Designing a nanobody against a bacterial DUF433 domain-containing protein

Target sequence: MVASIDIGTLITRDPKLHSGRPIIAGTGTSVGRIAALYKQGYSAEEIAADKPHLTLVQIYAALTYYHANQAEIDTDLAEEQAAYEELAALHYSKQHQQ

Starting nanobody, numbered sequentially along its chain: EVQLVESGGGVVQPGGSLRLSCAASGSISDDLVSAWYRQAPGKQRELVALISALGKTDSADSVKGRFTISRVNAKDTVYLQMNSLRPEDTALYYCYMLEPGRGGNIEYWGQGTLVTVSS

Folding the sequences together gives this model.
């Protein structure tokens, strides 16, 4: 007997991972990571090729969640980018002191 | 809970090479913004190299062209390849990872691995 996949279970949250941001169930990969690659122009198939631990079904589930919840995920991505930029700015500031 | 463990430090002659490794243990998550810092005796801790969650890298001018930060896919392991080492590179090297969070970022620090460059 082959059971249908309940696609509602493919995206979940774990408070121990990414401060409870949405993730692909059974992995540590966030929806935001998949969304970021998609927004750079990568197809789901290209993402799957780069991430062999993920299935195409999992990637499409993350993209579906992103499109349904764009404001949430875009906020998460902006916070990640801001944290990177803050570290980079501190690095450049220290390099140019003296 | 994520724990960072550095390895690969040691004693090397000027002009030599070392590769530092940083392995994250505990719950495996996405590639995090990661970095290597160093602290020489009597000096402030400084950023050496930085890698973004999507793999963009940057490094301090003092090590540019000599040190390369990298990450291995499918694992949250970060490397620092150090070439053309100089006595001034002698320091305790720390792995750092940053997990963005609502209400504040979570920072993870390793205990450090000692690199000594001496003639």
């Amino acid at each position: 007997m082959v059971a249908s996949i309940d696609i509602g279970t493919l995206i979940t949250r774990d408070p121990k991972l990414h401060s409870g941001r949405p993730i692909i169930a059974g992995t540590g990969t966030s929806v935001g990571r998949i969304a970021a690659l998609y927004k750079q122009g990568y197809s789901a198939e290209e993402i799957a090729a780069d991430k062999p631990h993920l299935t195409l079904v999992q990637i499409y589930a993350a993209l579906t969640y992103y499109h349904a919840n764009q404001a949430e995920i875009d906020t998460d991505l902006a916070e990640e980018q801001a944290a990177y930029e803050e570290l980079a700015a501190l690095h450049y500031s220290k390099q140019h002191q003296q | 809970e994520v724990q960072l463990v550095e390895s690969g430090g040691g004693v090397v002659q000027p002009g030599g090479s070392l590769r530092l490794s940083c392995a994250a243990s505990g719950s495996i998550s996405d590639d995090l913004v990661s970095a290597w810092y160093r602290q020489a005796p009597g000096k402030q801790r400084e950023l050496v190299a930085l890698i973004s969650a999507l793999g963009k890298t940057d490094s301090a001018d003092s090590v540019k062209g000599r040190f390369t930060i990298s990450r291995v896919n499918a694992k949250d392991t970060v490397y620092l390849q150090m070439n053309s080492l100089r006595p001034e590179d002698t320091a305790l090297y720390y792995c750092y990872m940053l997990e963005p969070g609502r209400g504040g970022n979570i920072e993870y620090w390793g205990q450090g691995t000692l690199v000594t460059v001496s003639s």

Every structure and binding outcome described here is a computer prediction rather than a measurement.

1. The first round combines L54R in the binder's CDR2 with L98D in CDR3. L54 rests against target A36 and L37, and L98 against target A83. The predicted effect is strongly negative. The variant has no reliable pose, so the starting design remains the baseline. Both mutations put charge against nonpolar surface, which probably costs hydration without supplying a partner.

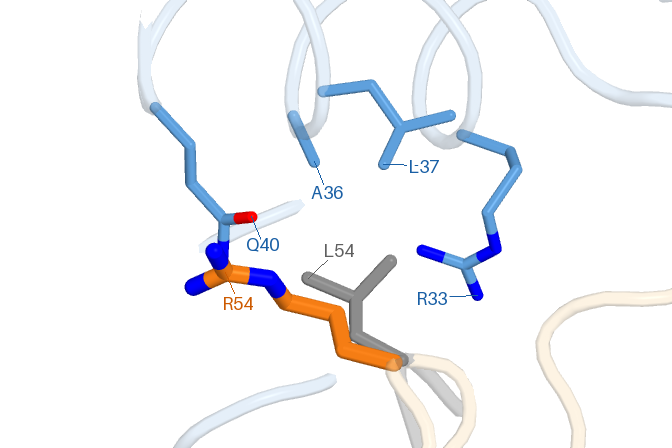
L54R laid onto the earlier design's pose near target R33, A36, L37 and Q40, with the old side chain gray, the new one orange and target residues blue. Throughout, dashed lines are the polar contacts of just the one model drawn; some don't hold up in repeat predictions, and the text doesn't count them.

2. Next come A53P and L54D in CDR2, with R102Y and E107D in CDR3. A53 touches target E80, L54 touches target A36 and L37, and E107 has no steady partner. R102 forms salt bridges with target E72 and D76, though it lies near target R13 and R21. Here the predicted effect is negative, and the pose is uncertain. Tyrosine cannot replace those salt bridges and aspartate seems ill suited to leucine's nonpolar site, but neither is tested alone.

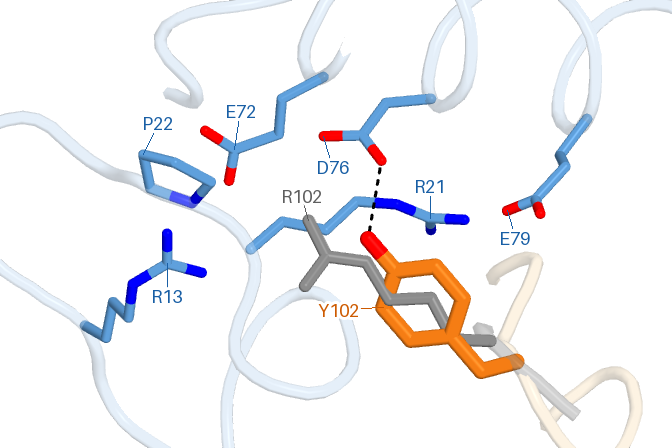
R102Y with target R13, R21, E72 and D76.

3. This round makes D30E and V33I in CDR1, and P100R and G103S in CDR3. D30 contacts target H18, G28, T29, S30 and R33, while V33 touches target Y84. P100 lies against target E80 and hydrogen bonds through its backbone to target R21; G103 has no steady contact. The predicted effect is positive, and all four mutations enter the baseline. E30 gains a salt bridge with target R33, I33 spreads across target E80, A83 and Y84, and R100 pairs with target E79. S103 remains without a steady partner. Better charge pairing and fuller packing may both contribute.

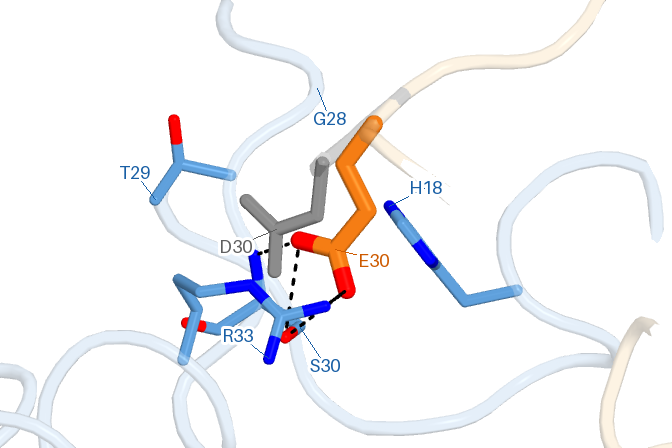
D30E with target H18, G28, T29, S30 and R33.

4. S52E in CDR2 accompanies G101M in CDR3. S52 sits against target Y84, and G101 only grazes target S19 and R21. The pair has a large negative predicted effect, with no dependable pose. Both positions may have little room for a longer side chain.

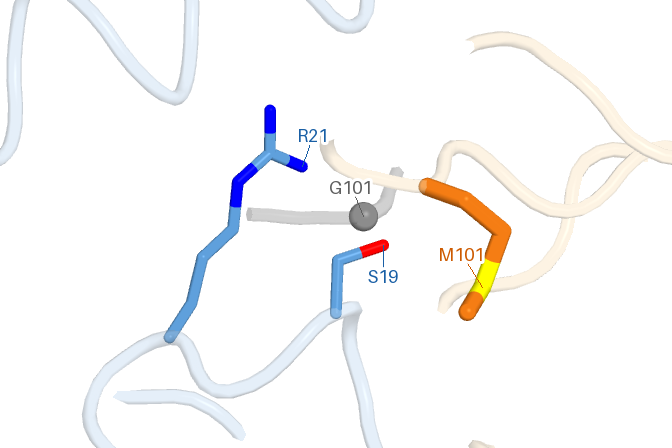
G101M with target S19 and R21.

5. L54F is tested alone, at a CDR2 leucine that now touches target R33 and A36. Its predicted effect is negative. Phenylalanine meets the same target residues, so the contacts do not explain the loss.

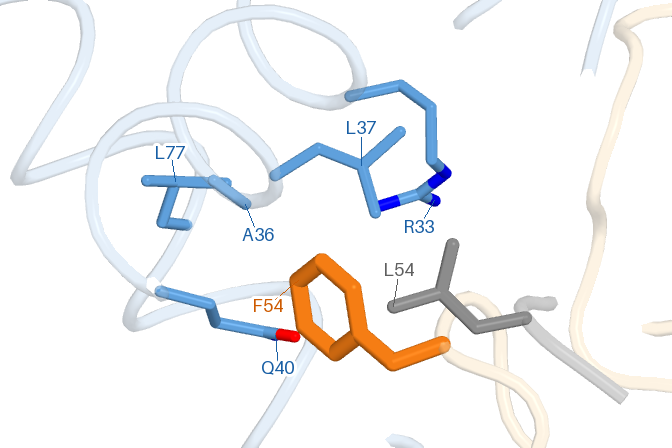
L54F with target R33, A36 and L37.

6. Round six joins S29T in CDR1 to I51Y, A53D and D58V in CDR2. S29 hydrogen bonds to target H18 and rests on target G28. I51 and D58 brush target Y84, and A53 brushes target R33 and E80. In the prediction, the effect is strongly negative and no pose can be trusted. A bulky tyrosine might distort CDR2, or D53 might repel target E80, but the causes cannot be separated.

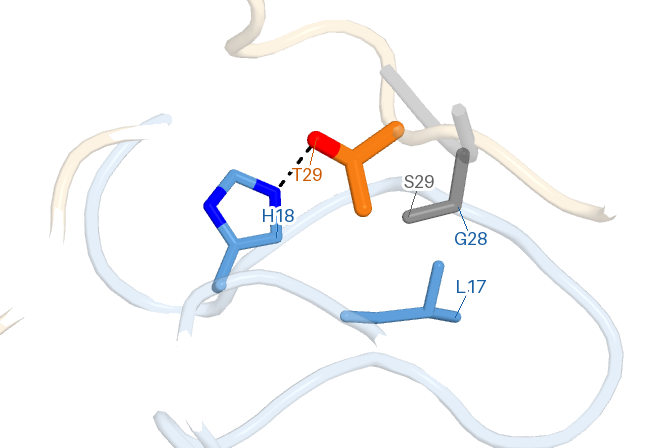
S29T with target L17, H18 and G28.

7. The mutations are I33L in CDR1 and I51V in CDR2. I33 lies on target E80, A83 and Y84, whereas I51 hardly reaches Y84. Despite the similar chemistry, the predicted effect is strongly negative, and the placement becomes uncertain. Leucine branches farther from the backbone than isoleucine or valine and may fit poorly, although shortening I51 could also matter.

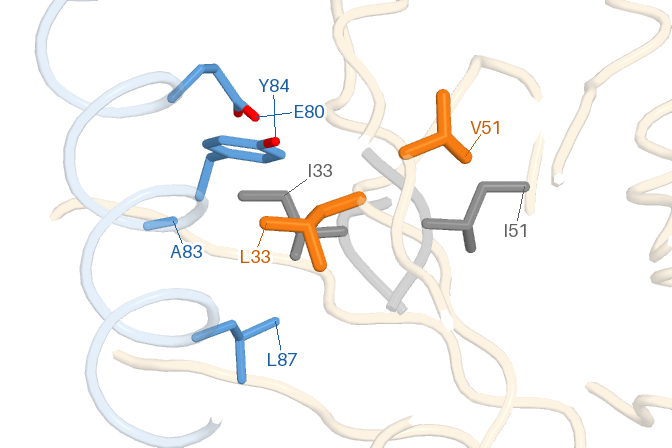
I33L and I51V with target E80, A83, Y84 and L87.

8. E99L replaces a CDR3 glutamate that, in the current baseline, only skims target H18 and S19. The predicted effect is strongly positive, and L99 joins the baseline. Leucine packs against both residues, probably covering this loop better than a charge with no partner. Elsewhere, binder E30 gains a salt bridge with target K51, and binder D31 hydrogen bonds to and packs against target H18. Binder I33 leaves target E80, and binder R100 loses its backbone hydrogen bonds to target S19 and R21. One mutation can thus rearrange contacts well beyond its own site.

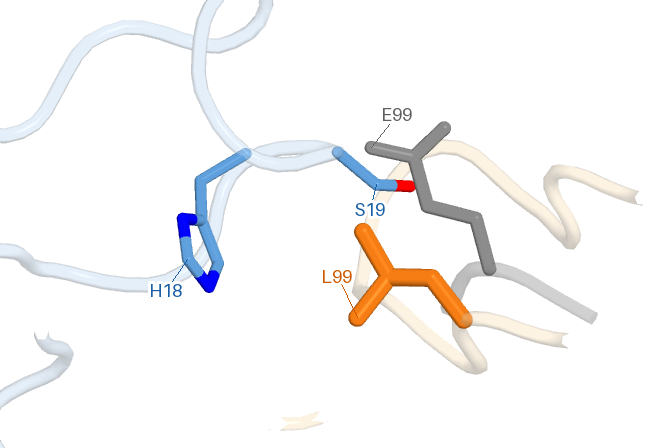
E99L with target H18 and S19.

9. I33G in CDR1 is paired with S52K in CDR2. I33 covers target A83 and Y84, and S52 also touches Y84. A large negative effect is predicted, without a reliable pose. Glycine removes a packing side chain and lysine adds length and charge, so either could disturb the fit around target Y84.

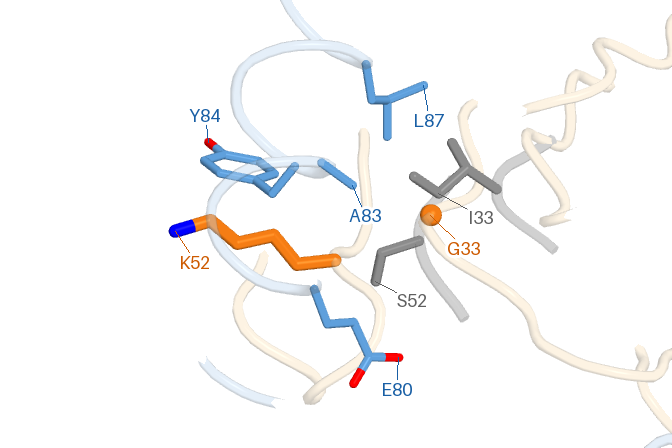
I33G and S52K with target E80, A83, Y84 and L87.

10. I33Y alone changes the CDR1 isoleucine resting on target A83 and Y84. The predicted effect is strongly negative, and the model finds no convincing arrangement. The ring is probably too large for a site that accommodates valine and isoleucine.

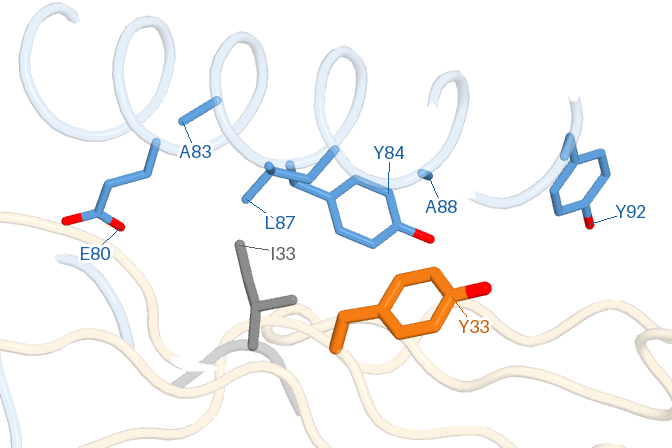
I33Y with target E80, A83, Y84 and L87.

11. This round combines E30Q and I33L in CDR1 with L54E and S59D in CDR2. E30 hydrogen bonds to target G28 and T29 and pairs with target K51. I33 touches target A83 and Y84, L54 touches target R33 and A36, and S59 grazes target H91. Together they have a strongly negative predicted effect and no settled pose. Glutamine gives up the charge that complements target K51, but the changes at binder positions 33 and 54 are equally plausible causes.

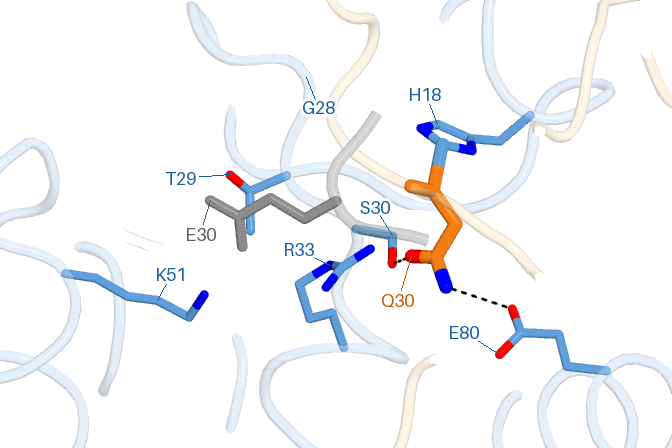
E30Q with target G28, T29, R33 and K51.

12. L50M in CDR2 comes with G101L in CDR3. L50 packs against target Y84, L87 and A88, while G101 lightly touches target S19 and R21. The effect is predicted to be strongly negative. M50 keeps the same neighbors and L101 rests on target S19. However, binder R102 loses its backbone hydrogen bond to target S19 and its packing on G20, and binder L98 leaves target L87. This suggests that replacing glycine displaces CDR3, though methionine may contribute.

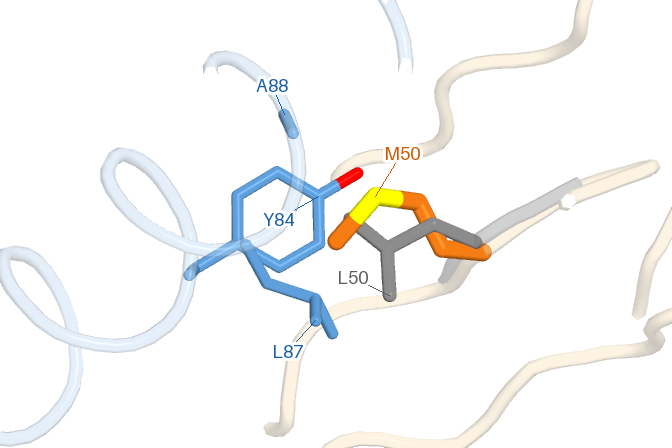
L50M with target Y84, L87 and A88.

13. R102S and S103G alter adjacent CDR3 residues. R102 lies along target G20, R21 and P22, pairs with target E72 and D76, and makes a backbone hydrogen bond to target S19. S103 now hydrogen bonds to target P15 and S19. The predicted effect is large and negative. S102 scarcely reaches target S19, G103 has no steady contact, and binder D31 loses its hold on target H18 and R21. The two original residues probably anchor CDR3 and indirectly support CDR1.

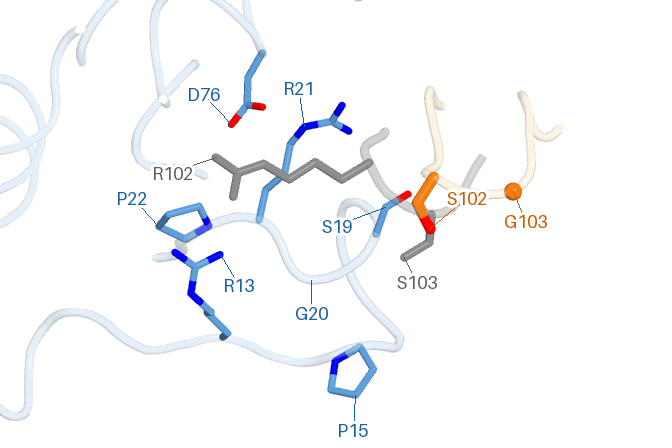
R102S and S103G with target P15, S19, G20, R21, P22 and D76.

14. D31Y changes a CDR1 aspartate that hydrogen bonds to target H18 and S30 and forms salt bridges with target R21 and R33, despite lying near target E80. For this single mutation the predicted effect is strongly negative, with no trustworthy pose. A small acid seems suited to the space between these arginines, whereas tyrosine is neutral and bulky.

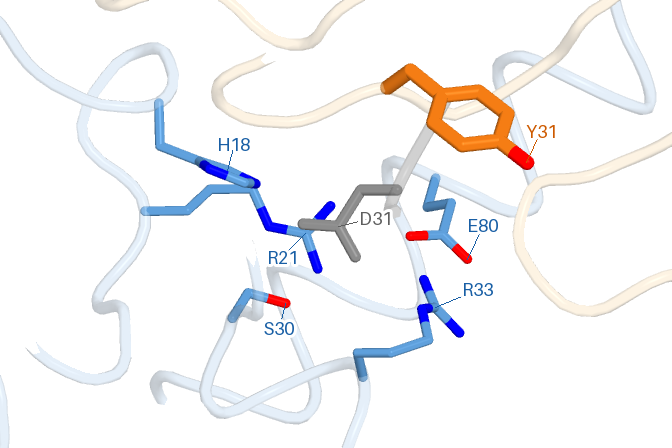
D31Y laid onto the earlier design's pose, with target H18, R21, S30, R33 and E80.

15. D58V in CDR2 is combined with R100V, G101S and S103G in CDR3. D58 makes a backbone hydrogen bond to target Y84, and R100 pairs with target E79 and E86. G101 brushes target S19 and R21, and S103 hydrogen bonds to target P15 and S19. The predicted effect is negative. V100 packs on target E79 and E80 and bonds through its backbone to R21, while S101 hydrogen bonds to target S19. V58 and G103 make only faint contact, and binder R102 slips off target G20 and P22. The new interactions apparently fail to repay the lost salt bridges and hydrogen bonds.

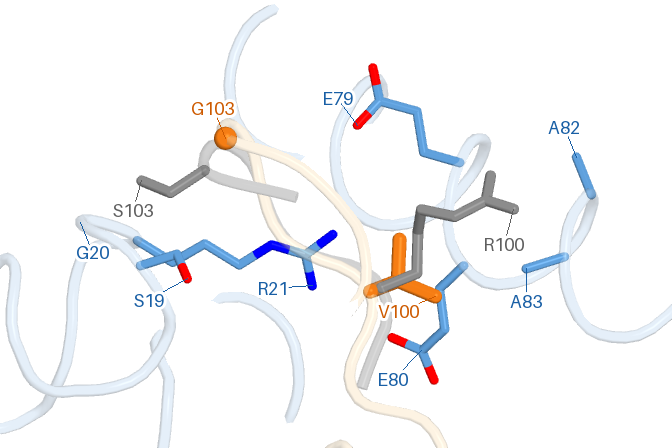
R100V and S103G with target S19, R21, E79, E80 and A83.

16. A53P and L54W change neighbors in CDR2. A53 grazes target R33 and E80, and L54 rests on target R33 and A36. The pair has a positive predicted effect and is carried into the baseline. P53 packs on target R33, W54 reaches a different patch at target E80, Q81 and Y84, and binder R100 gains contact with E80. Proline may stiffen the loop while tryptophan covers helix surface that phenylalanine does not reach in round 5. Neither is isolated, and A53P also appears in the unfavorable combination of round 2.

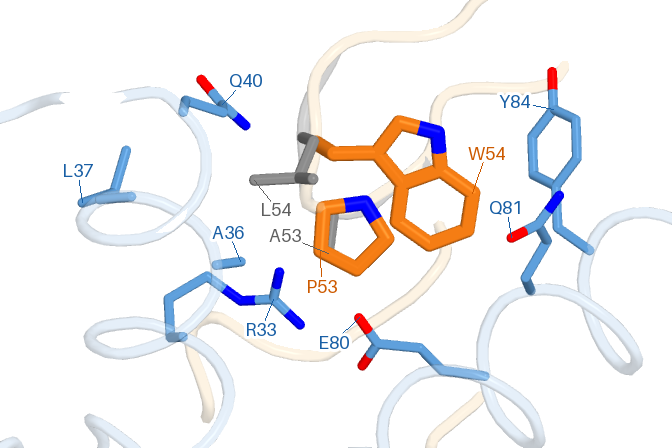
L54W and A53P with target R33, A36, E80, Q81 and Y84.

17. S52V in CDR2 accompanies G104L in CDR3. S52 touches target Y84, and the G104 backbone hydrogen bonds to target S19. Here the predicted effect is strongly negative. Neither new residue holds a steady contact; binder D58 also loses target Y84, and binder D31 no longer packs on target R21. Larger side chains may push both loops out of position.

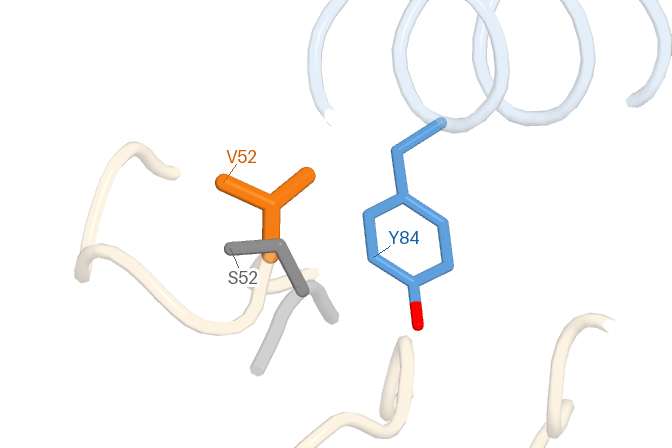
S52V with target Y84.

18. I28V in CDR1 is paired with G104P in CDR3. I28 just reaches target G28, and G104 bonds through its backbone to target S19. A negative effect is predicted. Both contacts survive, but binder R100 loses its salt bridge with target E86 and its hydrogen bond to E79, while gaining a backbone bond to R21. Binder R102 leaves target G20. Proline may constrain CDR3 unfavorably, though I28V cannot be excluded.

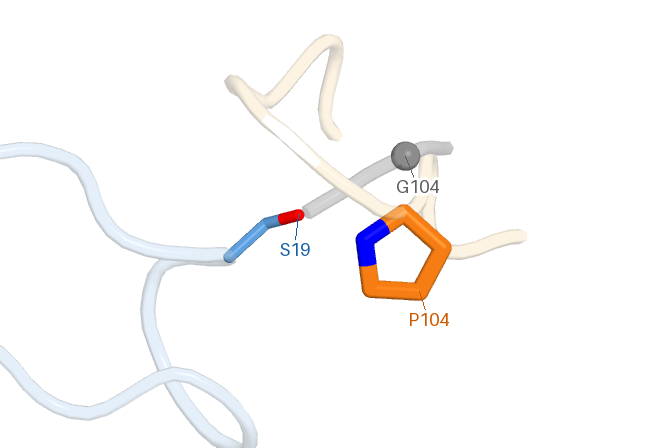
G104P with target S19.

The best design overall is the baseline from round 16, carrying D30E, V33I, A53P, L54W, E99L, P100R and G103S. Its modelled interface is confident, and its predicted binding is far better than that of the starting nanobody.

Final sequence: EVQLVESGGGVVQPGGSLRLSCAASGSISEDLISAWYRQAPGKQRELVALISPWGKTDSADSVKGRFTISRVNAKDTVYLQMNSLRPEDTALYYCYMLLRGRSGNIEYWGQGTLVTVSS

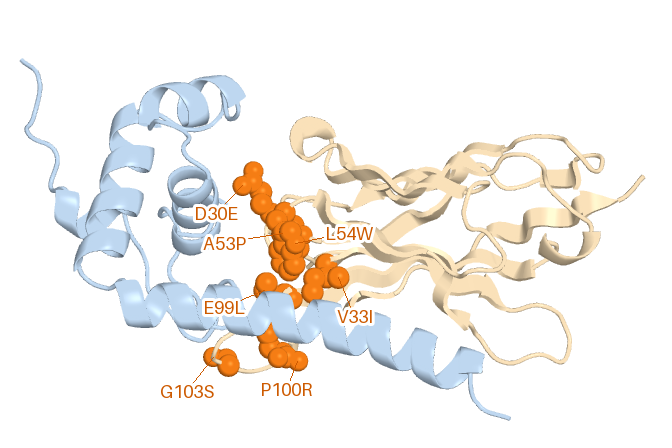
The final complex, with the target pale blue, the binder pale orange and side chains that differ from the start as orange spheres.

For this target, the predictions favor matched charges alongside closely fitted nonpolar contacts. Acidic binder residues at 30 and 31 face target K51, R21 and R33, while binder arginines at 100 and 102 meet target E79, E86, E72 and D76. On the target loop around H18 and S19, the predictions favor leucine at binder position 99, supported by hydrogen bonds from binder S29, S103 and G104. The target helix from E80 to A88 is covered by binder I33, L50, W54 and L98, with a small serine at 52 and with P53 against target R33.

The clearest changes to avoid, each tested alone, are tyrosine at binder position 31 or 33 and phenylalanine in place of L54. Evidence from combined mutations is less certain, but argues against charge at binder positions 54 and 98, larger residues at 52, removal of either CDR3 arginine, and replacement of the glycines at 101 and 104.